Client: The target is the hydrogenase maturation factor HypA: MHEYPITEQIIKIAGDHCRKAHGSKVTKVSLVIGDYSGYVGESVQMYFDIISQDTICEGALVDITHVKPKLRCAKCGELFEKKPMTFDCPKCDGQGEPTEIGKEFYIESIEIE

The starting minibinder is: QEEEEREPLPYMHYYEDEEGNLIVTIAYAEIRIRRGRRIIGFEQVVIPNGEASEEAKRLVEERLREARERGRRLLQ

Computed backbone of the complex, before any changes:
Amino acid sequence: MHEYPITEQIIKIAGDHCRKAHGSKVTKVSLVIGDYSGYVGESVQMYFDIISQDTICEGALVDITHVKPKLRCAKCGELFEKKPMTFDCPKCDGQGEPTEIGKEFYIESIEIE
Amino acid sequence: QEEEEREPLPYMHYYEDEEGNLIVTIAYAEIRIRRGRRIIGFEQVVIPNGEASEEAKRLVEERLREARERGRRLLQ
Repeated sequence: MHEYPITEQIIKIAGDHCRKAHGSKVTKVSLVIGDYSGYVGESVQMYFDIISQDTICEGALVDITHVKPKLRCAKCGELFEKKPMTFDCPKCDGQGEPTEIGKEFYIESIEIE
Repeated sequence: QEEEEREPLPYMHYYEDEEGNLIVTIAYAEIRIRRGRRIIGFEQVVIPNGEASEEAKRLVEERLREARERGRRLLQ
């Protein structure tokens, strides 16, 4: 299950930073997960709840912001949201090309006490 | 009086992913909220192929500089 290792790393990073800030507990972890990241937020939440037990992150709320993918038109350069079943530029007759927008997976913030 | 322990930011955490990228996670801001709770904001830099080159060092230092400025604005 590929969300397990990345969730384990999230818990390590959040805990390490909480300790460096002299906090006693991580109470919330806010994540940004793109729709094209290859990770499912519900699975990340599930593994977080399991793996965080007996850690400084135990019981923390996981808050996930999803990012929709965007294309950039190869002809005019317009950046636009990827719609299903099409690569058509909304401004011209060009075709959109993939960008990195929508592939995010990172910690945006944590809340500690 | 030594005040350095009171301003621990930015912190950096490093790891290498399975594709060989060096992932640098930077804690750049700490915002105090109610009931003794704090929010720590993060930035991430991905360095392809995990190499500690001079270019990678410059990228990390630039991201640290930007993170410090972003954190300053959040503390208003």

Consultant: All structures and outcomes here are computed rather than measured, with each effect judged by comparing how predicted interfaces score.

Client: What do the binder mutations Tyr11Ile and Ile40Val do together?

Consultant: The design is far inferior to the start by the score. Tyr11, on the binder's first strand, originally rests against target Lys20. Ile40, on the third, forms a backbone hydrogen bond with target Ile110 and packs against Ile110 and Ile112. With both shortened, the binder has no reliable placement, and their effects cannot be separated.

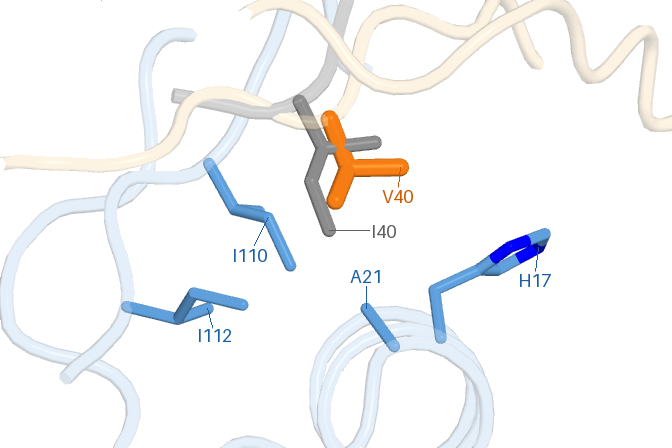
Binder Ile40Val, with the old side chain gray, the new one orange, and target His17, Ala21, Ile110 and Ile112 blue. In every panel, a dashed line is a polar contact in that particular model; the description keeps to bonds found in a majority of the models.

Client: What about Ile40Tyr alone?

Consultant: It too is far inferior by the score. Isoleucine meets two nonpolar target side chains, whereas tyrosine leaves the binding arrangement uncertain. A bulky ring with a hydroxyl probably fits that patch poorly.

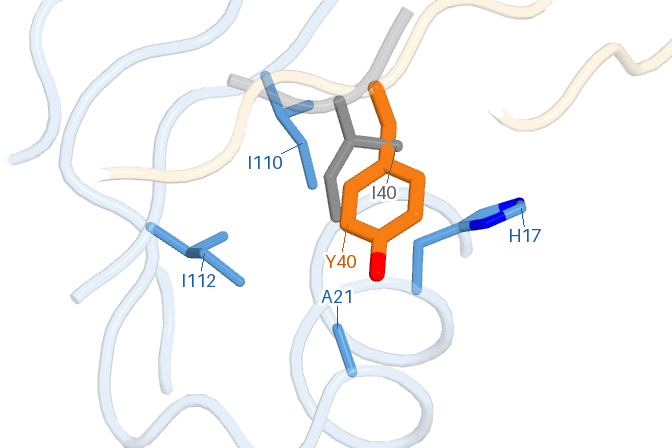
Binder Ile40Tyr near target His17, Ala21, Ile110 and Ile112.

Client: And Phe42Trp, further along the third strand?

Consultant: By the score, this is far inferior to the start. Phe42 contacts target His17 and the strand from Ile107 to Ile110, with a backbone hydrogen bond to Glu108. Tryptophan yields no dependable complex, perhaps because it is too large for this spot between helix and strand.

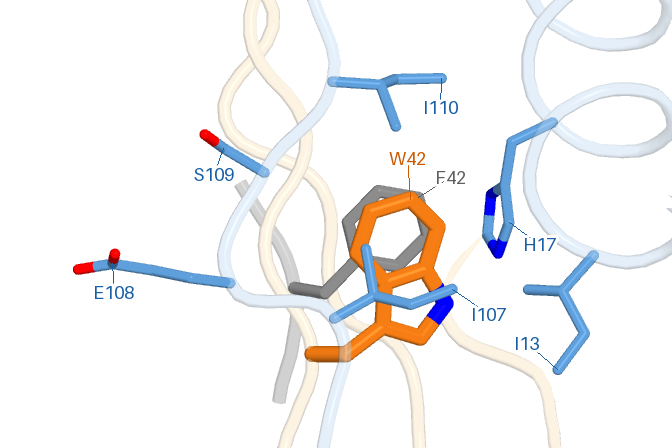
Binder Phe42Trp with target Ile13, His17 and Ile107 through Ile110.

Client: How does Arg38Glu with Ile39Ala fare?

Consultant: The pair is inferior by a wide margin. Binder Arg38 hydrogen bonds to the backbone of target Ala21 and meets Ile112 through both packing and backbone pairing, while binder Ile39 touches target Glu111. The mutant cannot be placed with confidence, and the charge reversal, the truncation or both could be responsible.

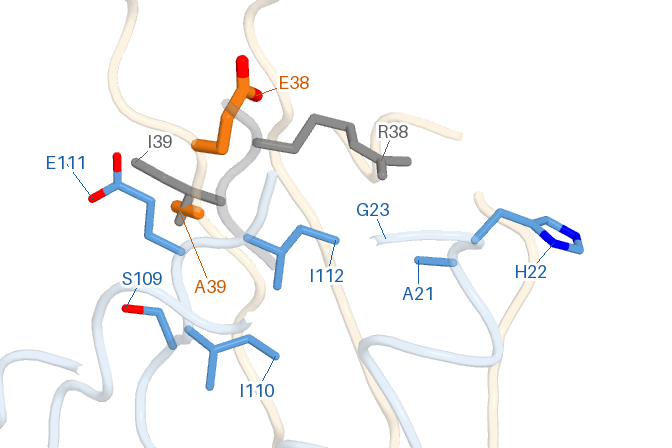
Binder Arg38Glu and Ile39Ala, overlaid on the earlier pose, near target Ala21, Glu111 and Ile112.

Client: What happens with Ile40Gln?

Consultant: That design is far inferior by the score, and its docking is unresolved. A polar amide is presumably a poor substitute for isoleucine against target Ile110 and Ile112. The start remains the running best.

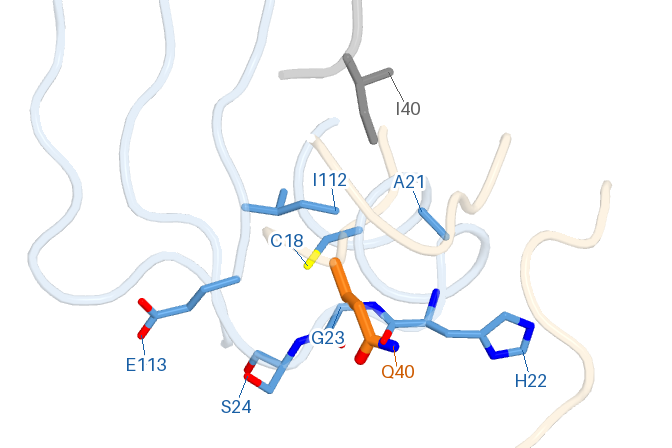
Binder Ile40Gln, overlaid on the earlier pose, near target Cys18, Ala21 and Ile112.

Client: What does Gly41Tyr do?

Consultant: It is superior by the score and becomes the running best. Glycine, on the third strand, only grazes target Glu108 and Ser109, while tyrosine lies against Ser109. Tyrosine also generally suits strands better than glycine, which may contribute. Binder Ala27 loses its packing against target His17.

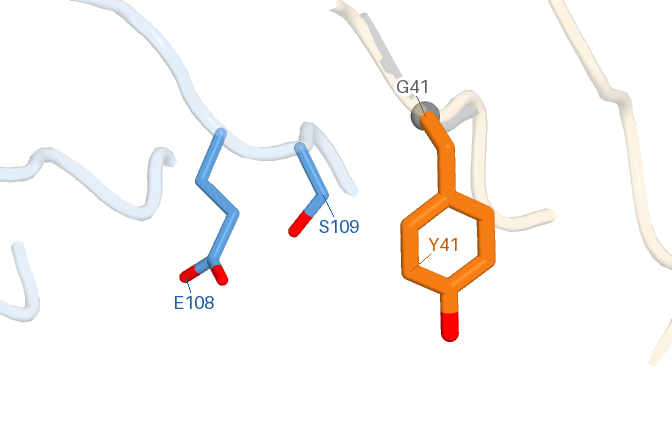
Binder Gly41Tyr beside target Glu108 and Ser109.

Client: With Tyr41 kept, what about Glu30Asp?

Consultant: The score is about level, so the mutation is not carried forward. Either acidic side chain at this second-strand position hardly reaches target Ala21. A new contact between binder Glu18 and target Pro5 brings no evident benefit.

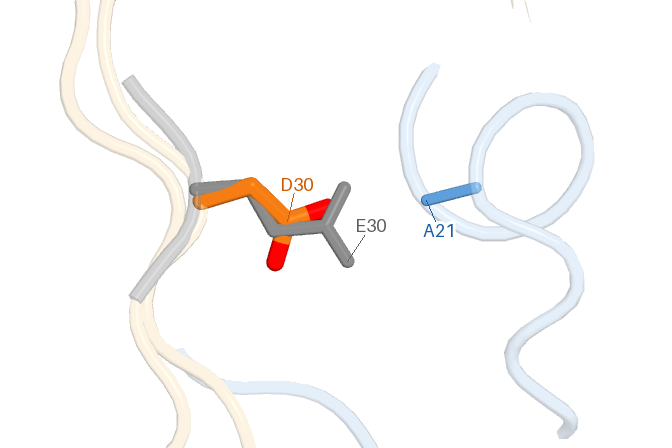
Binder Glu30Asp near target Ala21.

Client: And His13Phe, on the first strand?

Consultant: This design is far superior by the score and is the new running best. Where histidine contacts target Ile13, phenylalanine spreads over Asp16, His17 and Lys20 on the target helix. Its nonpolar ring plausibly suits the His17 ring and the hydrocarbon stretch of Lys20. Nearby, binder Tyr15 trades target Gln9 for Lys12 and gains a hydrogen bond to Asp16. Binder Glu7 reaches target Lys20, while binder Ile39 loses its packing with Glu111.

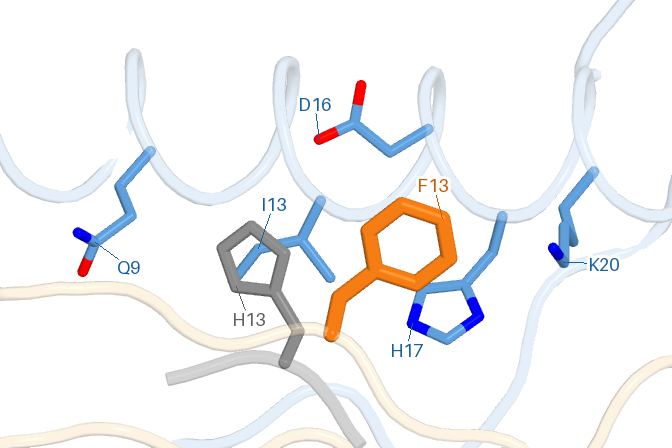
Binder His13Phe with target Ile13, Asp16, His17 and Lys20.

Client: How does Thr25Gln compare with that?

Consultant: It is inferior by the score. Thr25, on the second strand, contacts target Ile13 and His17 and hydrogen bonds to His17. Glutamine keeps only Ile13, suggesting that its polar group sits too far out. Binder Tyr11 also loses its hydrogen bond to the His17 backbone, although binder Ile39 regains target Glu111.

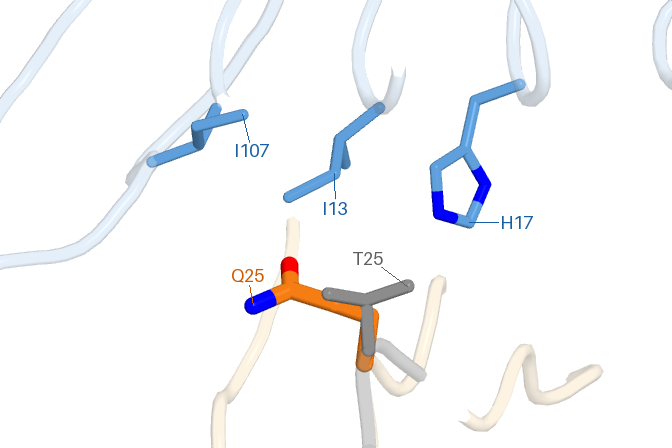
Binder Thr25Gln with target Ile13, His17 and Ile107.

Client: What about Arg38Val?

Consultant: The result is far inferior by the score. Arginine engages target Ala21 and Ile112, but with valine the binder finds no convincing position. A short, branched side chain may be unable to cover that end of the site.

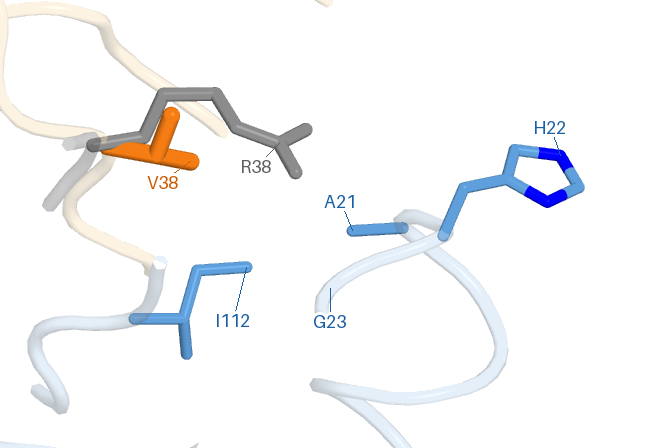
Binder Arg38Val near target Ala21, His22, Gly23 and Ile112.

Client: And Thr25Ser combined with Phe42Trp?

Consultant: By the score, it is far inferior to the running best. Serine only brushes target Ile13 and His17, without threonine's hydrogen bond. Tryptophan keeps the backbone bond to target Glu108 and gains Ile13 while losing Ser109. Hydrogen bonds from binder Tyr11 and Gln44 to the backbones of target His17 and Phe105 disappear. Either mutation could contribute.

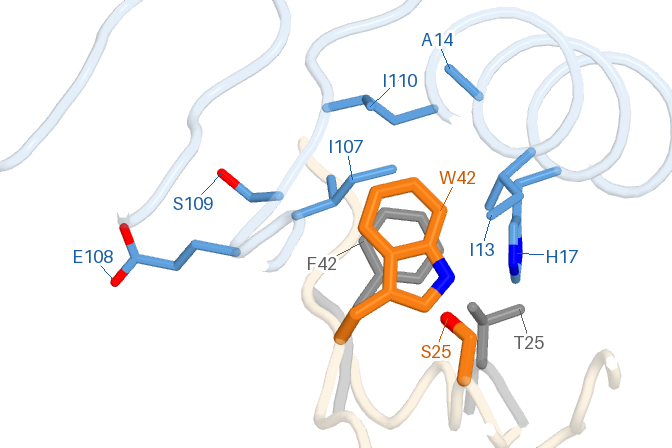
Binder Thr25Ser and Phe42Trp with target Ile13, His17 and Ile107 through Ile110.

Client: What does Phe42Ala give?

Consultant: A design far inferior by the score, with no trustworthy docking. Removing the ring probably leaves a gap against target His17, Ile107 and Ile110. Alanine could still offer a backbone hydrogen bond, so that alone seems insufficient.

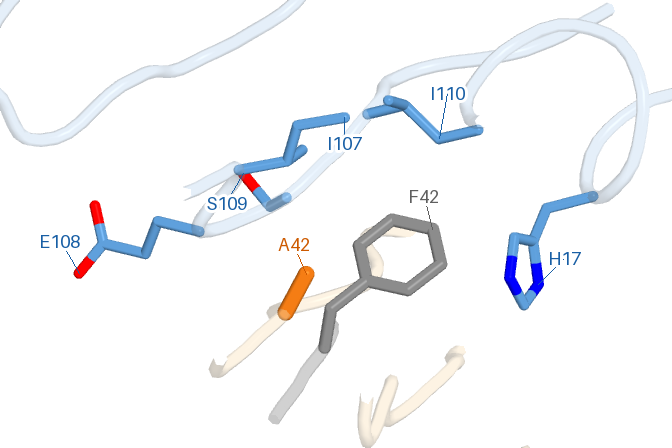
Binder Phe42Ala, overlaid on the earlier pose, with target His17 and Ile107 through Ile110.

Client: How about Arg38Tyr?

Consultant: It roughly ties with the running best, so Arg38 stays. Tyrosine preserves the packing and backbone pairing with target Ile112. The hydrogen bond to target Ala21 goes, as does the one from binder Tyr11 to target His17. This suggests that side-chain reach matters more here than positive charge.

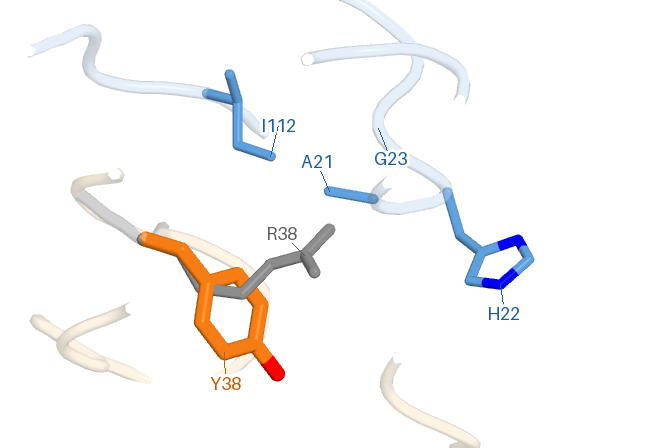
Binder Arg38Tyr near target Ala21, His22, Gly23 and Ile112.

Client: What about Glu4Arg together with Arg38Val?

Consultant: That combination is far inferior by the score, and its placement is uncertain. Binder Glu4 sits in a loop without consistent target contact, whereas Arg38 holds target Ala21 and Ile112. Since Arg38Val alone behaves similarly, it is the likely cause.

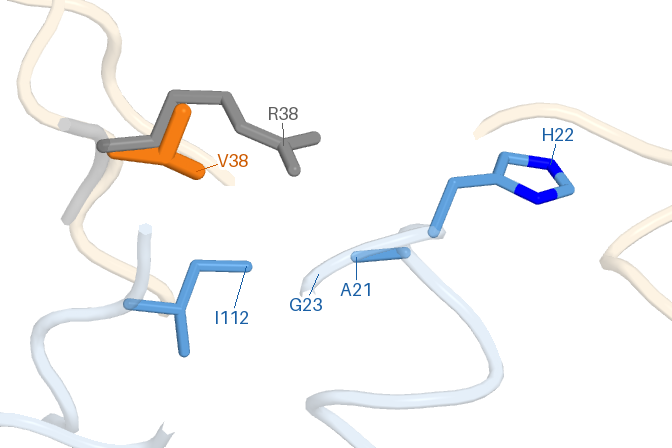
Binder Arg38Val with target Ala21 through Gly23 and Ile112.

Client: And Tyr11Glu with Phe42Ile?

Consultant: The design is superior by the score, and both mutations join the running best. Glu11 gives up tyrosine's contacts with target His17 but stays against Lys20, whose positive charge may suit it. Ile42 retains target His17, Ile110 and the backbone bond to Glu108, while losing Ile107 and Ser109. Binder Glu7 loses its packing and salt bridge with target Lys20, and binder Glu16 its backbone hydrogen bond to target Gln9. These losses do not explain the gain, and neither mutation can be credited alone.

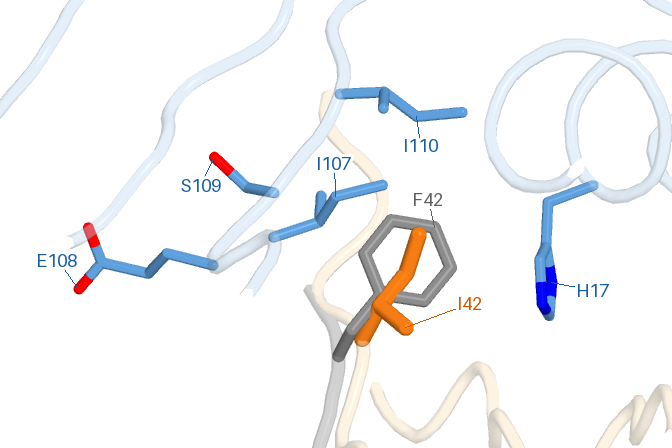
Binder Phe42Ile with target His17 and Ile107 through Ile110.

Client: What comes of Ala27Asn and Ile39Leu?

Consultant: They make the design inferior by the score. Before and after, binder position 27 on the second strand only skims target His17, and position 39 on the third only skims target Ser109 through Glu111. The contacts leave the decline unexplained.

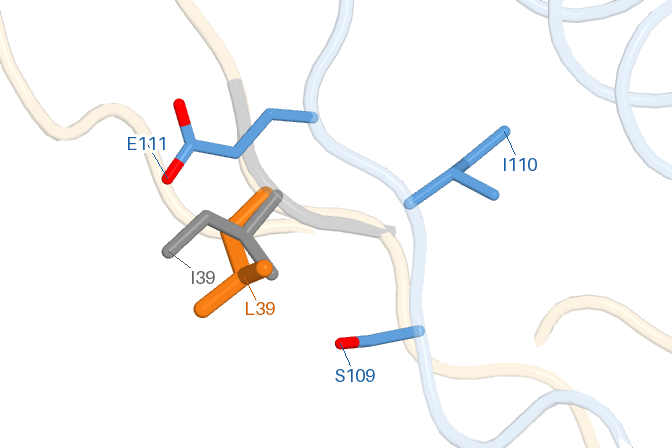
Binder Ile39Leu beside target Ser109, Ile110 and Glu111.

Client: How does Ile42Trp fare?

Consultant: It is far inferior to the running best by the score. Tryptophan keeps isoleucine's contacts and adds target Ile13 and Ile107. However, binder Tyr15 shifts from target Lys12 to Gln9 and loses its hydrogen bond to Asp16, and binder Glu18 leaves target Pro5. The large ring appears to gain local contact at the expense of the fit along the helix.

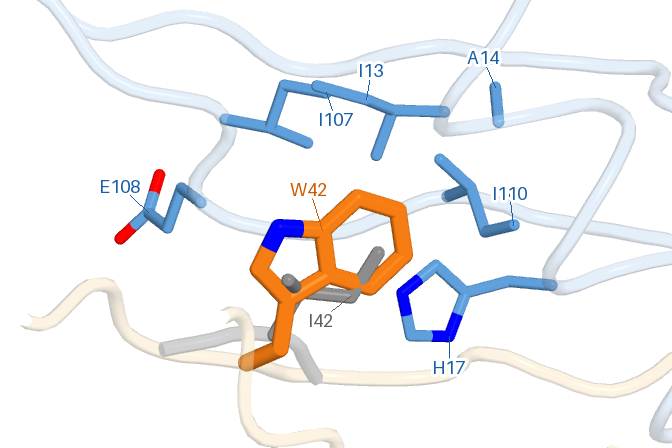
Binder Ile42Trp with target Ile13, His17, Ile107, Glu108 and Ile110.

Client: Which design is best overall?

Consultant: The one carrying Tyr11Glu, His13Phe, Gly41Tyr and Phe42Ile. It is far superior to the start by the score, and its interface is predicted with confidence.

Its sequence is: QEEEEREPLPEMFYYEDEEGNLIVTIAYAEIRIRRGRRIIYIEQVVIPNGEASEEAKRLVEERLREARERGRRLLQ

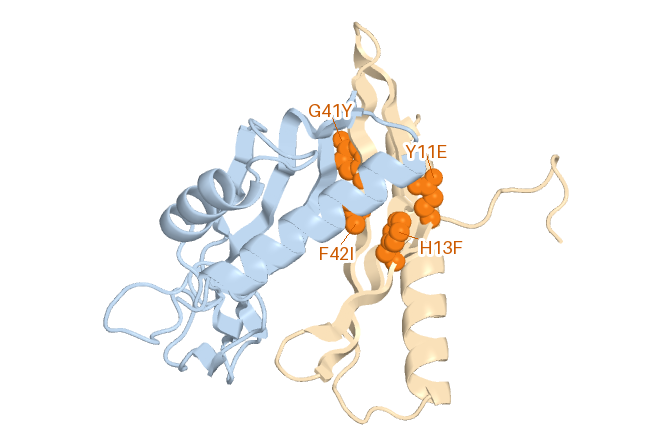
The final complex, with the target pale blue, the binder pale orange and the side chains that differ from the start as orange spheres.

Client: So what does this target want from a binder?

Consultant: The predictions favor a binder that pairs with the target's strand while covering the neighboring helix. Binder positions 38, 40 and 42 make backbone hydrogen bonds to target Ile112, Ile110 and Glu108. Position 38 does best with a large side chain, arginine or tyrosine. Position 40 favors isoleucine, and position 42 a substantial nonpolar residue: phenylalanine, or isoleucine alongside Glu11. Tyrosine is preferred to glycine at 41, and binder Arg37 supplies modelled salt bridges to target Glu111 and Glu113.

Against the helix, the predictions favor phenylalanine at binder position 13 and threonine at 25, both meeting target His17, with binder Tyr15 hydrogen bonding to target Asp16. They argue against valine at 38, tyrosine or glutamine at 40, glutamine at 25, and both alanine and tryptophan at 42, where fit seems to matter more than extra contact.